The binder covers a patch where a helix of the target, a PRC-barrel domain-containing protein from Erythrobacteraceae, lies beside loops. The surface mixes hydrophobic side chains with polar groups and exposed backbone.

Target sequence: MKIAKLAVAAAILAATPALANEQVVAGATVYGPQGNQVGTIVSVENGQAVLDTGKHKVPLGVEMYGQGETGPTITVTKDQLNGLVDAQLAEATAKRDAALTVGAEAMAADHAALGTILEIDGDNVIIARGGDETNKVTLLRGHFDATDHGLMARLTNAQIDAALAAQAQ

Starting binder: SRAEREEELSDRLFRMMEELIASESSEDFPAKAAELEAFLRELEAEEAEFSEYFRRLLRFFRQMHDYLVREWRARNQ

Here is the predicted structure of the unmutated complex.
Amino acid sequence: MKIAKLAVAAAILAATPALANEQVVAGATVYGPQGNQVGTIVSVENGQAVLDTGKHKVPLGVEMYGQGETGPTITVTKDQLNGLVDAQLAEATAKRDAALTVGAEAMAADHAALGTILEIDGDNVIIARGGDETNKVTLLRGHFDATDHGLMARLTNAQIDAALAAQAQ
Amino acid sequence: SRAEREEELSDRLFRMMEELIASESSEDFPAKAAELEAFLRELEAEEAEFSEYFRRLLRFFRQMHDYLVREWRARNQ
């Protein structure tokens, strides 16, 4: 499961001095406002503790954690935190699906052109590489993101080439 | 009771934040951001009447709101 990039984590990193809460360590169980478990800290790096809720891995600034009797605390329940992450992922998915249209141009992960979308059939996205309708590749909707620079696949052209070469063998 | 009021306010804050996140790609974002800003200011003005827990929750929402607005402005300049 890919780590969701939450707005909360990024805002906290941009604005926050380091805090000395010794309970915020990898392996610690994190408790919510009524003492229920929210998740487990999987790593602490650069003032950011990644909280695994079971559903999402959520980077939060270490200052978001309070000290508790049995371990670090946060002000939100597991369901509340997951709801915010779900909203962020749903928005990203809607933006991606709106960008996936026949005739749209896509970039590969190396920021080079991938090709033009010829057809969308459910989750299948058929692309003319280099605009050449005789050179097609099929990817999935999940292989794309809508970025500030347009529609981008999560694979480089080299990765796609390697995958196609492996299939031919 | 204070606990019941804080629960109702918390539910509203989470719904408003989820709506703000969902509007990030739309022309509705500035209006949604302004609505949440006004609500946060109202609650912050009453801060002394809330529990320590709810005051920490308000800081969480203030930080998240301000981050989303900053990121939106960077993308839409």
């Amino acid at each position: 499961m890919k780590i969701a990039k939450l707005a909360v984590a990024a805002a906290i990193l941009a604005a926050t001095p380091a805090l000395a809460n010794e309970q915020v360590v990898a392996g610690a169980t994190v408790y919510g406002p009524q003492g229920n478990q929210v998740g487990t800290i999987v790593s602490v790096e650069n003032g950011q503790a990644v909280l695994d809720t079971g559903k999402h891995k959520v980077p939060l600034g270490v200052e978001m954690y309070g000290q508790g009797e049995t371990g670090p605390t946060i002000t939100v329940t597991k369901d509340q935190l997951n709801g915010l992450v779900d909203a962020q992922l749903a928005e990203a998915t809607a933006k991606r699906d709106a960008a996936l249209t026949v005739g749209a141009e896509a970039m590969a992960a190396d920021h080079a052109a991938l090709g033009t979308i010829l057809e969308i059939d459910g989750d299948n996205v058929i692309i003319a590489r280099g605009g050449d309708e005789t050179n097609k590749v099929t990817l999935l909707r999940g292989h794309f993101d809508a970025t500030d620079h347009g529609l981008m696949a999560r694979l480089t052209n080299a990765q796609i080439d390697a995958a196609l070469a492996a299939q031919a063998q | 009771s204070r606990a019941e009021r804080e629960e109702e306010l918390s539910d509203r804050l989470f719904r408003m934040m989820e709506e703000l996140i969902a509007s990030e790609s739309s022309e509705d974002f500035p209006a949604k951001a302004a609505e949440l800003e006004a609500f946060l200011r109202e609650l912050e003005a009453e801060e002394a009447e809330f529990s320590e827990y709810f005051r920490r929750l308000l800081r969480f929402f203030r930080q998240m709101h301000d981050y989303l607005v900053r990121e939106w402005r960077a993308r839409n300049q």

All structures and outcomes here are computed, with every verdict coming from a prediction rather than an experiment. Mutations always refer to the binder, and each mutant is compared with the parent sequence, the best design so far.

Initially, Phe14, Met17 and Ile21 in the binder's first helix lie against the target helix, around target Leu84. Tyr53, Arg56 and Leu57 in the binder's third helix gather at target Thr75, while binder Phe60 reaches a hydrophobic patch nearby.

## Mutant 1

Benchmarked against the parent sequence, p.Ser25Trp + p.Phe60Leu ranks lower for predicted binding. Binder Ser25 hydrogen-bonds to target Glu91, and Phe60 rests against target Val8, Met64, Val76 and Leu84. The mutant has no reliable placement, so losing the hydroxyl, shrinking the hydrophobic side chain, or both could be responsible.

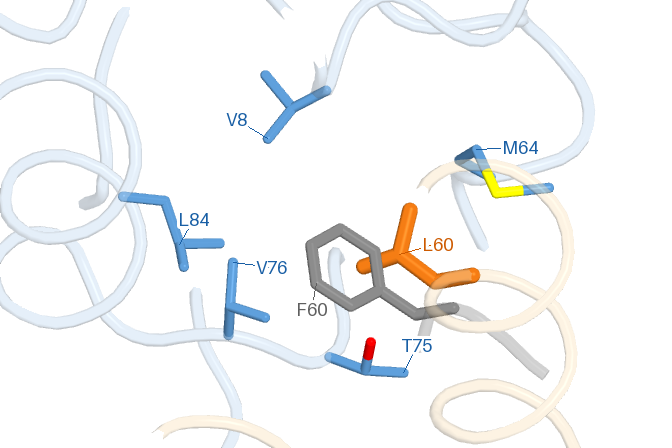
p.Phe60Leu near target Met64, Val76 and Leu84, with the old side chain gray, the new one orange and target residues blue. In every panel, a dashed line is a polar contact in that particular model; the description keeps to bonds found in a majority of the models.

## Mutant 2

With p.Ile21Val + p.Glu24Asn + p.Tyr53Phe + p.Arg56Asn, binding would probably be severely compromised. In the parent, Ile21 meets target Ala87 and Gln88, Glu24 meets target Glu91, and the other two touch target Thr75. Every replacement is smaller, which may leave gaps, but the model cannot dock the mutant convincingly.

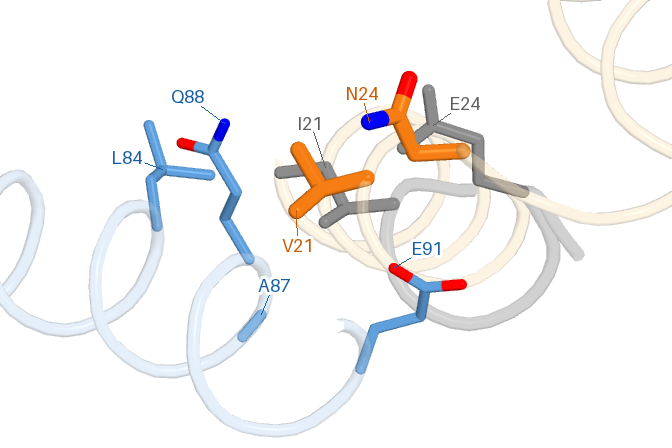
p.Ile21Val + p.Glu24Asn beside target Ala87, Gln88 and Glu91.

## Mutant 3

The binder with p.Asp11Glu + p.Tyr67Trp + p.Leu68Val is a much stronger predicted hit and becomes the parent sequence. The pose shifts: positions 67 and 68 leave target Ala7 and Ala10 for target Gln88, where tryptophan offers a broad, flat face. Position 11 makes no lasting contact.

Binder Arg56 now also lies along target Met64, Tyr65 and Gly66, while Ser25 loses its backbone hydrogen bond to target Glu91 and Phe60 leaves target Val8. The gain may reflect this whole rearrangement, and no single mutation can be credited.

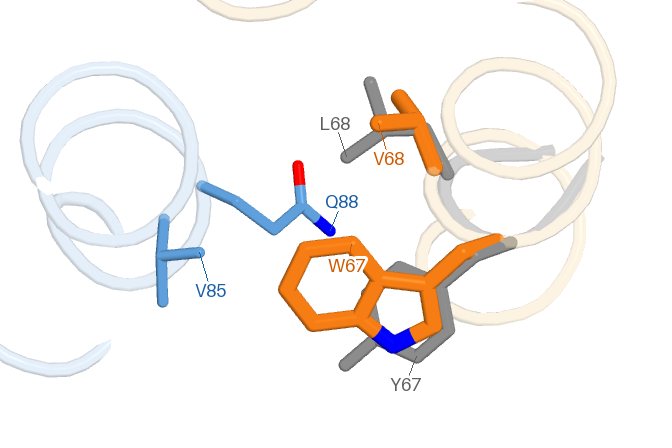
p.Tyr67Trp + p.Leu68Val near target Val85 and Gln88, with the old binder overlaid on the new pose.

## Mutant 4

Against the parent sequence, p.Ile21Phe + p.Leu57Phe + p.Glu71Ser ranks far lower for predicted binding. Position 21 trades target Ala87 for Leu84, Phe57 keeps target Thr75, and Ser71 loses a faint contact with target Gln88. The larger rings may force the accompanying change of pose, in which binder Arg56 gains a hydrogen bond to target Thr73 but leaves target residues 64–66.

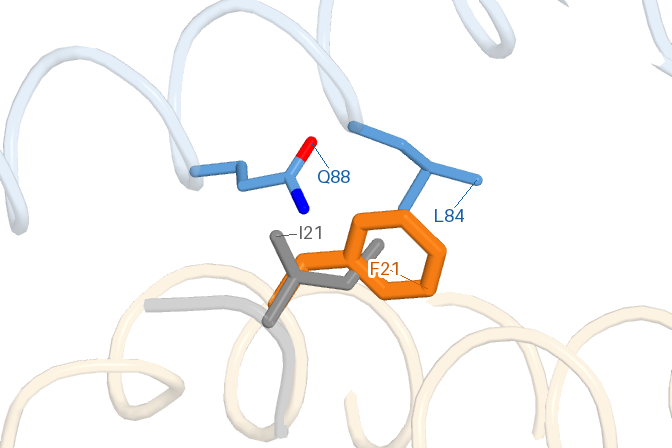
p.Ile21Phe beside target Leu84 and Gln88, with the old binder overlaid on the new pose.

## Mutant 5

Introducing p.Tyr53Ile + p.Gln63Ala would probably weaken binding greatly. Binder Tyr53 hydrogen-bonds to the backbone of target Thr75, and Gln63 to that of target Pro59 and Gly61. Neither new side chain can form such bonds, a plausible explanation, although no dependable pose emerges.

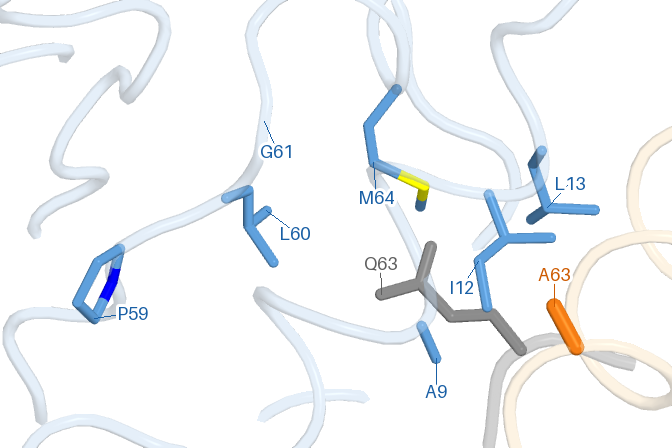
p.Gln63Ala near target Pro59, Leu60, Gly61 and Met64.

## Mutant 6

The p.Tyr53Met + p.Arg59Leu binder is a far weaker predicted hit. Met53 still touches target Thr75 but lacks the hydrogen bond, and Leu59 loses arginine's contact with the oppositely charged target Glu63. The binder shifts, regaining contacts with target Glu91 while its Arg56 leaves target residues 64–66, apparently a poor exchange.

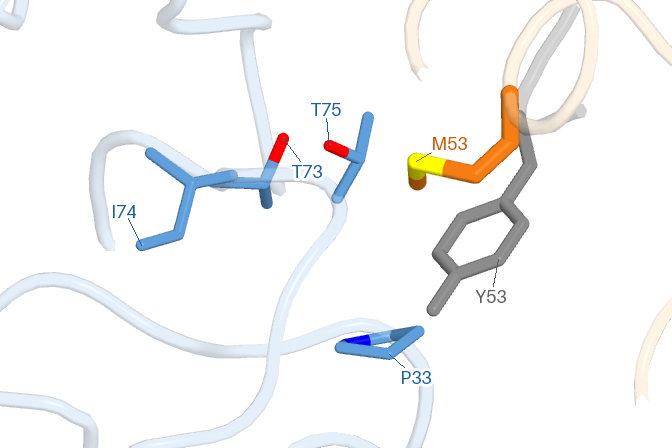
p.Tyr53Met near target Pro33 and Thr75.

## Mutant 7

Compared with the parent sequence, p.Arg56Glu + p.Arg59Leu ranks far lower for modelled binding. Both arginines lie near the target loop and its neighbouring Glu63. Removing their positive charges and adding a negative one may create repulsion, though the mutant's position is too uncertain to show it.

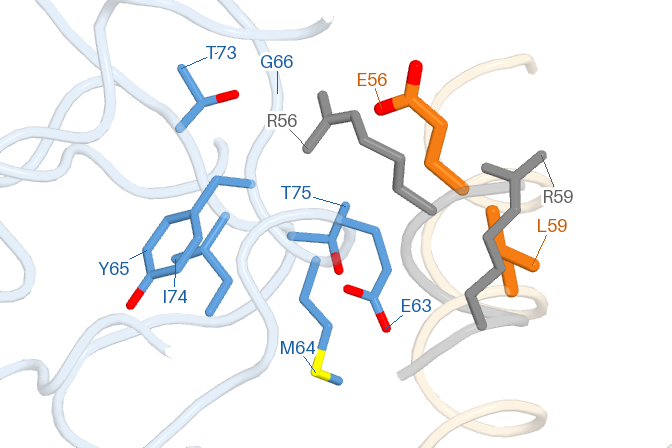
p.Arg56Glu + p.Arg59Leu near target Glu63, Met64, Tyr65 and Gly66.

## Mutant 8

With p.Arg56Lys + p.Val68Ser, binding is expected to suffer badly, and no trustworthy complex forms in the model. Lysine keeps the charge but lacks the flat guanidinium group of Arg56, which may suit target residues 64–66. Serine also removes the nonpolar surface that Val68 presents to target Gln88, so the causes cannot be separated.

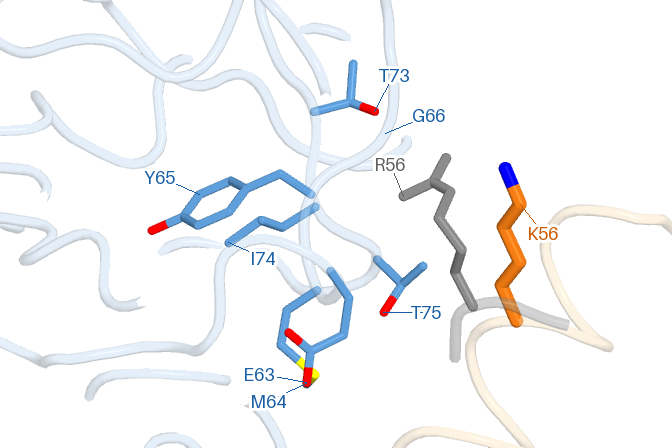
p.Arg56Lys near target Met64, Tyr65, Gly66 and Thr75.

## Mutant 9

The binder carrying p.Tyr53Trp + p.Arg59Ile + p.Met64Tyr is a weaker predicted hit. Trp53 keeps the backbone hydrogen bond to target Thr75, and Tyr64 adds a bond to target Gln88 while staying against target Leu84. However, Ile59 loses target Glu63, and binder Arg56 again leaves target residues 64–66. These losses seem to outweigh the additions.

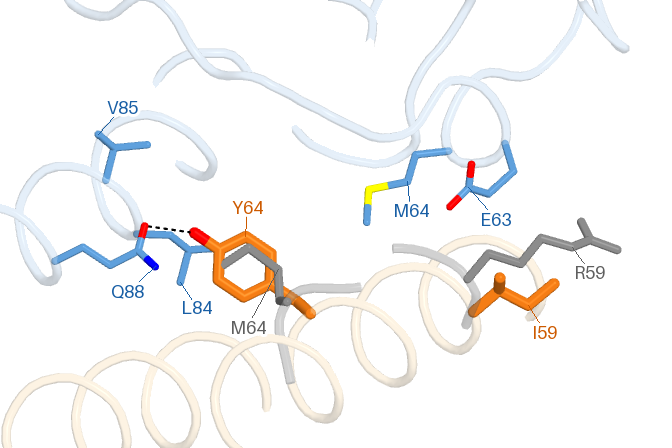
p.Met64Tyr + p.Arg59Ile near target Glu63, Leu84 and Gln88.

## Mutant 10

Set against the parent sequence, p.Glu18Gln + p.Glu24Ala + p.Phe60Val + p.Glu71Leu ranks far lower for predicted binding. The glutamates only graze the target, whereas binder Phe60 nestles among target Leu60, Met64, Val76, Leu81 and Leu84. A cavity left by valine is the likeliest cause, but there is no credible pose to confirm it.

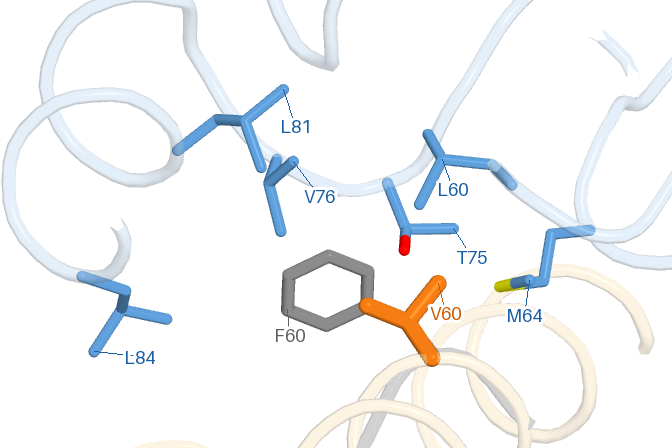
p.Phe60Val among target Leu60, Met64, Val76, Leu81 and Leu84, with the mutant overlaid on the earlier pose.

## Mutant 11

If p.Leu57Glu + p.Phe60Ile were made, binding would probably be heavily compromised. Glutamate puts a charge where Leu57 covers target Thr75, and isoleucine is smaller than the ring it replaces in the hydrophobic pocket. Either could explain why the model finds no convincing arrangement.

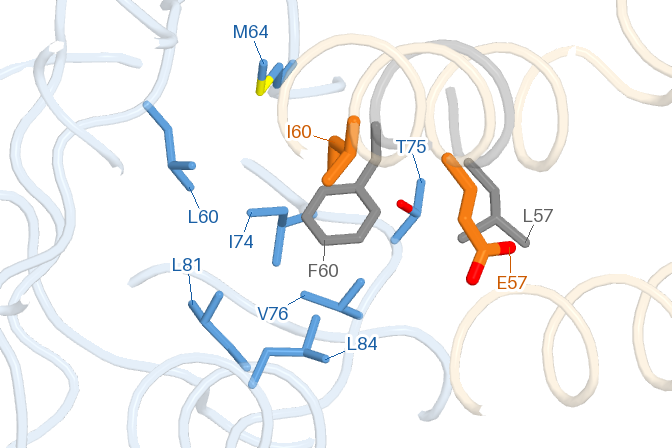
p.Phe60Ile + p.Leu57Glu near target Met64, Thr75, Val76 and Leu84.

## Mutant 12

The p.Glu18Ala + p.Tyr53Phe binder is a much weaker predicted hit, with an uncertain placement. Glu18 only brushes target Leu84, and phenylalanine keeps the ring of Tyr53 but drops the hydroxyl that can bond to target Thr75. That polar group may matter, although shortening position 18 could contribute.

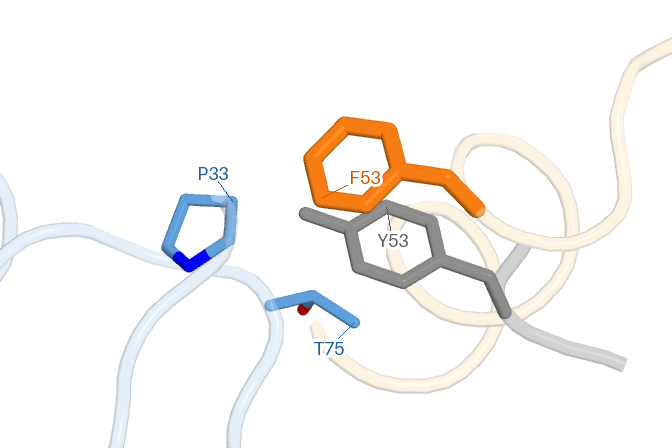
p.Tyr53Phe beside target Pro33 and Thr75.

## Mutant 13

Relative to the parent sequence, p.Phe14Ser + p.Ile21Val + p.Tyr53Met + p.Arg56His ranks far lower for computed binding. The first two mutations remove hydrophobic bulk facing the target helix, and the others replace both Tyr53 and Arg56 at target Thr75. With both binder helices altered and no reliable pose, the cause remains open.

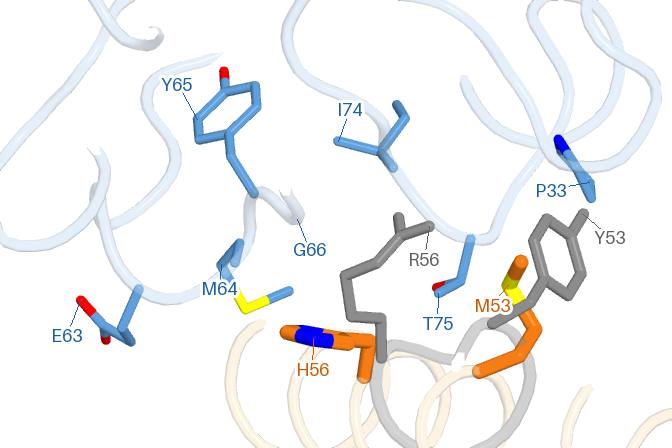
p.Arg56His + p.Tyr53Met near target Pro33, Tyr65 and Thr75.

## Mutant 14

With p.Phe14Met + p.Phe54Glu, binding would probably improve, and this mutant becomes the parent sequence. Flexible Met14 keeps target Gln80 and Leu84 but gives up Val76, while position 54 has no persistent contact before or after.

Elsewhere, binder Glu24 reaches target Glu91, Arg75 reaches target Lys95, and Ala74 forms a backbone-to-backbone hydrogen bond with target Asp148. Binder Ile21 leaves target Gln88, and Tyr53 loses its hydrogen bond, so that bond appears dispensable here. The mutated residues' own contacts do not explain the gain.

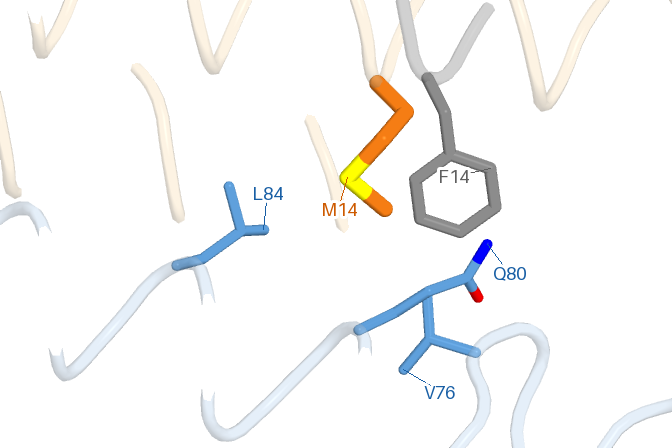
p.Phe14Met beside target Val76, Gln80 and Leu84.

## Mutant 15

The binder with p.Met14Phe + p.Arg70Ala is a comparable predicted hit, so the parent sequence stays. Phe14 recovers target Val76, and neither residue at position 70 engages the target steadily. Position 14 thus seems to accept either hydrophobic side chain, which cautions against crediting methionine for the previous gain.

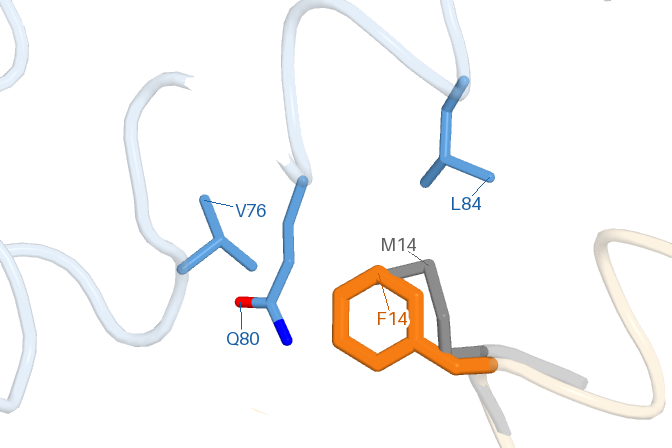
p.Met14Phe beside target Val76, Gln80 and Leu84.

## Mutant 16

Benchmarked against the parent sequence, p.Arg59Gln + p.Phe61Tyr + p.Arg70Ile ranks far lower for predicted binding. Neutral Gln59 scarcely reaches target Glu63, Tyr61 only skims target Val76 and Leu84, and Ile70 stays clear. Binder Val68 leaves target Gln88, Ala74 loses its bond to target Asp148, and Arg75 sits close to the like-charged target Lys95. Poorer charge pairing may contribute.

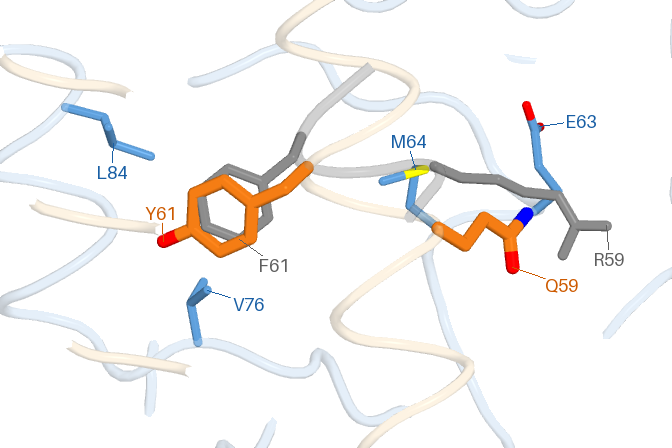
p.Arg59Gln + p.Phe61Tyr near target Glu63, Val76 and Leu84.

## Mutant 17

Making p.Met17Ala + p.Glu18Met + p.Leu57Ile + p.Met64Val would probably improve binding, and all four are carried forward. Ala17 largely withdraws from target Leu84, while Met18 settles against target Leu84 and Ala87, a nonpolar surface that plausibly suits it better than glutamate. Binder Ile57 keeps target Thr75, Val64 keeps target Leu84, and Glu71 takes over from Val68 at target Gln88. The gain belongs to the set.

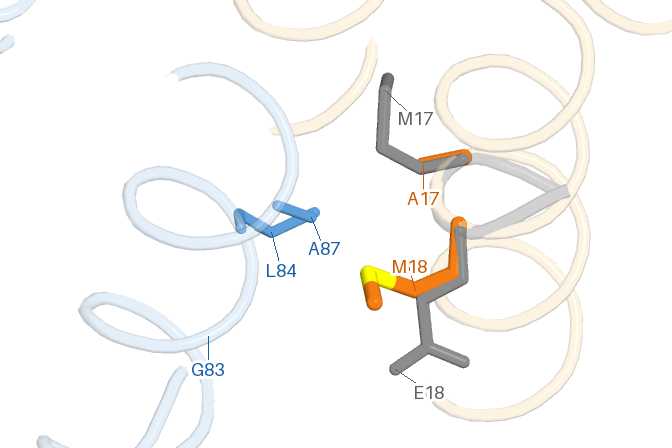
p.Glu18Met + p.Met17Ala beside target Gly83, Leu84 and Ala87.

## Mutant 18

The p.Arg56Leu + p.Ile57Tyr + p.Asp66Trp binder is a far weaker predicted hit. In the parent, Arg56 hydrogen-bonds to the backbone of target Met64 and Thr73. Leucine cannot do so and makes only glancing contacts. Tyr57 keeps target Thr75, and Trp66 has no stable partner. Binder Gln63 also loses its bond to target Pro59, and Phe60 and Val64 lose some packing, suggesting that the disturbance spreads along the helix.

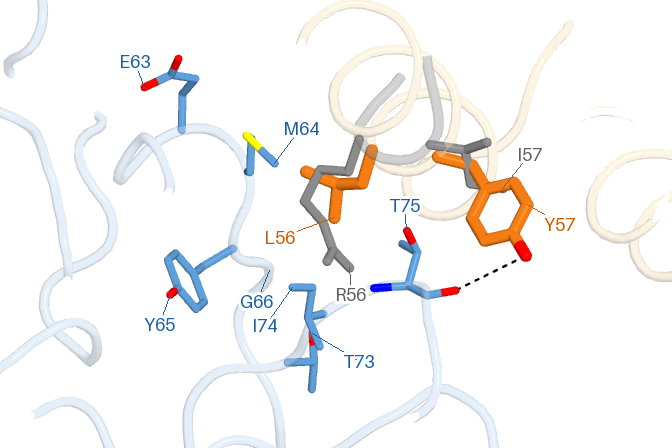
p.Arg56Leu + p.Ile57Tyr near target Met64, Tyr65, Gly66, Thr73 and Thr75.

## What the predictions favor

The best design overall is mutant 17, which combines the mutations of mutants 3, 14 and 17. Its predicted binding is far better than the starting binder's, and its interface is modelled with confidence.

Final binder: SRAEREEELSERLMRMAMELIASESSEDFPAKAAELEAFLRELEAEEAEFSEYERRILRFFRQVHDWVVREWRARNQ

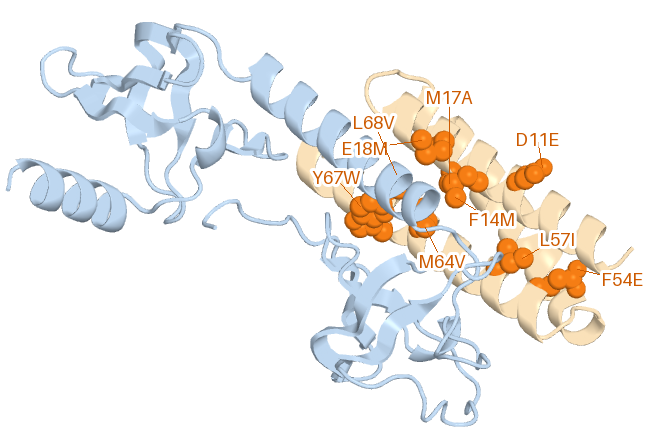
The final complex, with the target pale blue, the binder pale orange and side chains that differ from the start as orange spheres.

The predictions favor a hydrophobic centre around target Leu84. Binder position 60 suits phenylalanine, supported by methionine or phenylalanine at 14, methionine at 18, isoleucine at 21 and valine at 64. Trp67 and Glu71 of the binder cover target Gln88, and binder Ile57 lies against target Thr75.

Around this centre, they favor polar side chains matched to the target: Arg56 and Gln63 bonding to exposed backbone, Arg59 beside target Glu63, and Tyr53 against target Thr75. Every mutant replacing one of these fares worse, although each carries other mutations too.

The modelled results argue against shrinking binder Phe60, removing the charge at 59, putting large rings or a charge at 57, and gaining peripheral contacts while pulling Arg56 away from the target loop.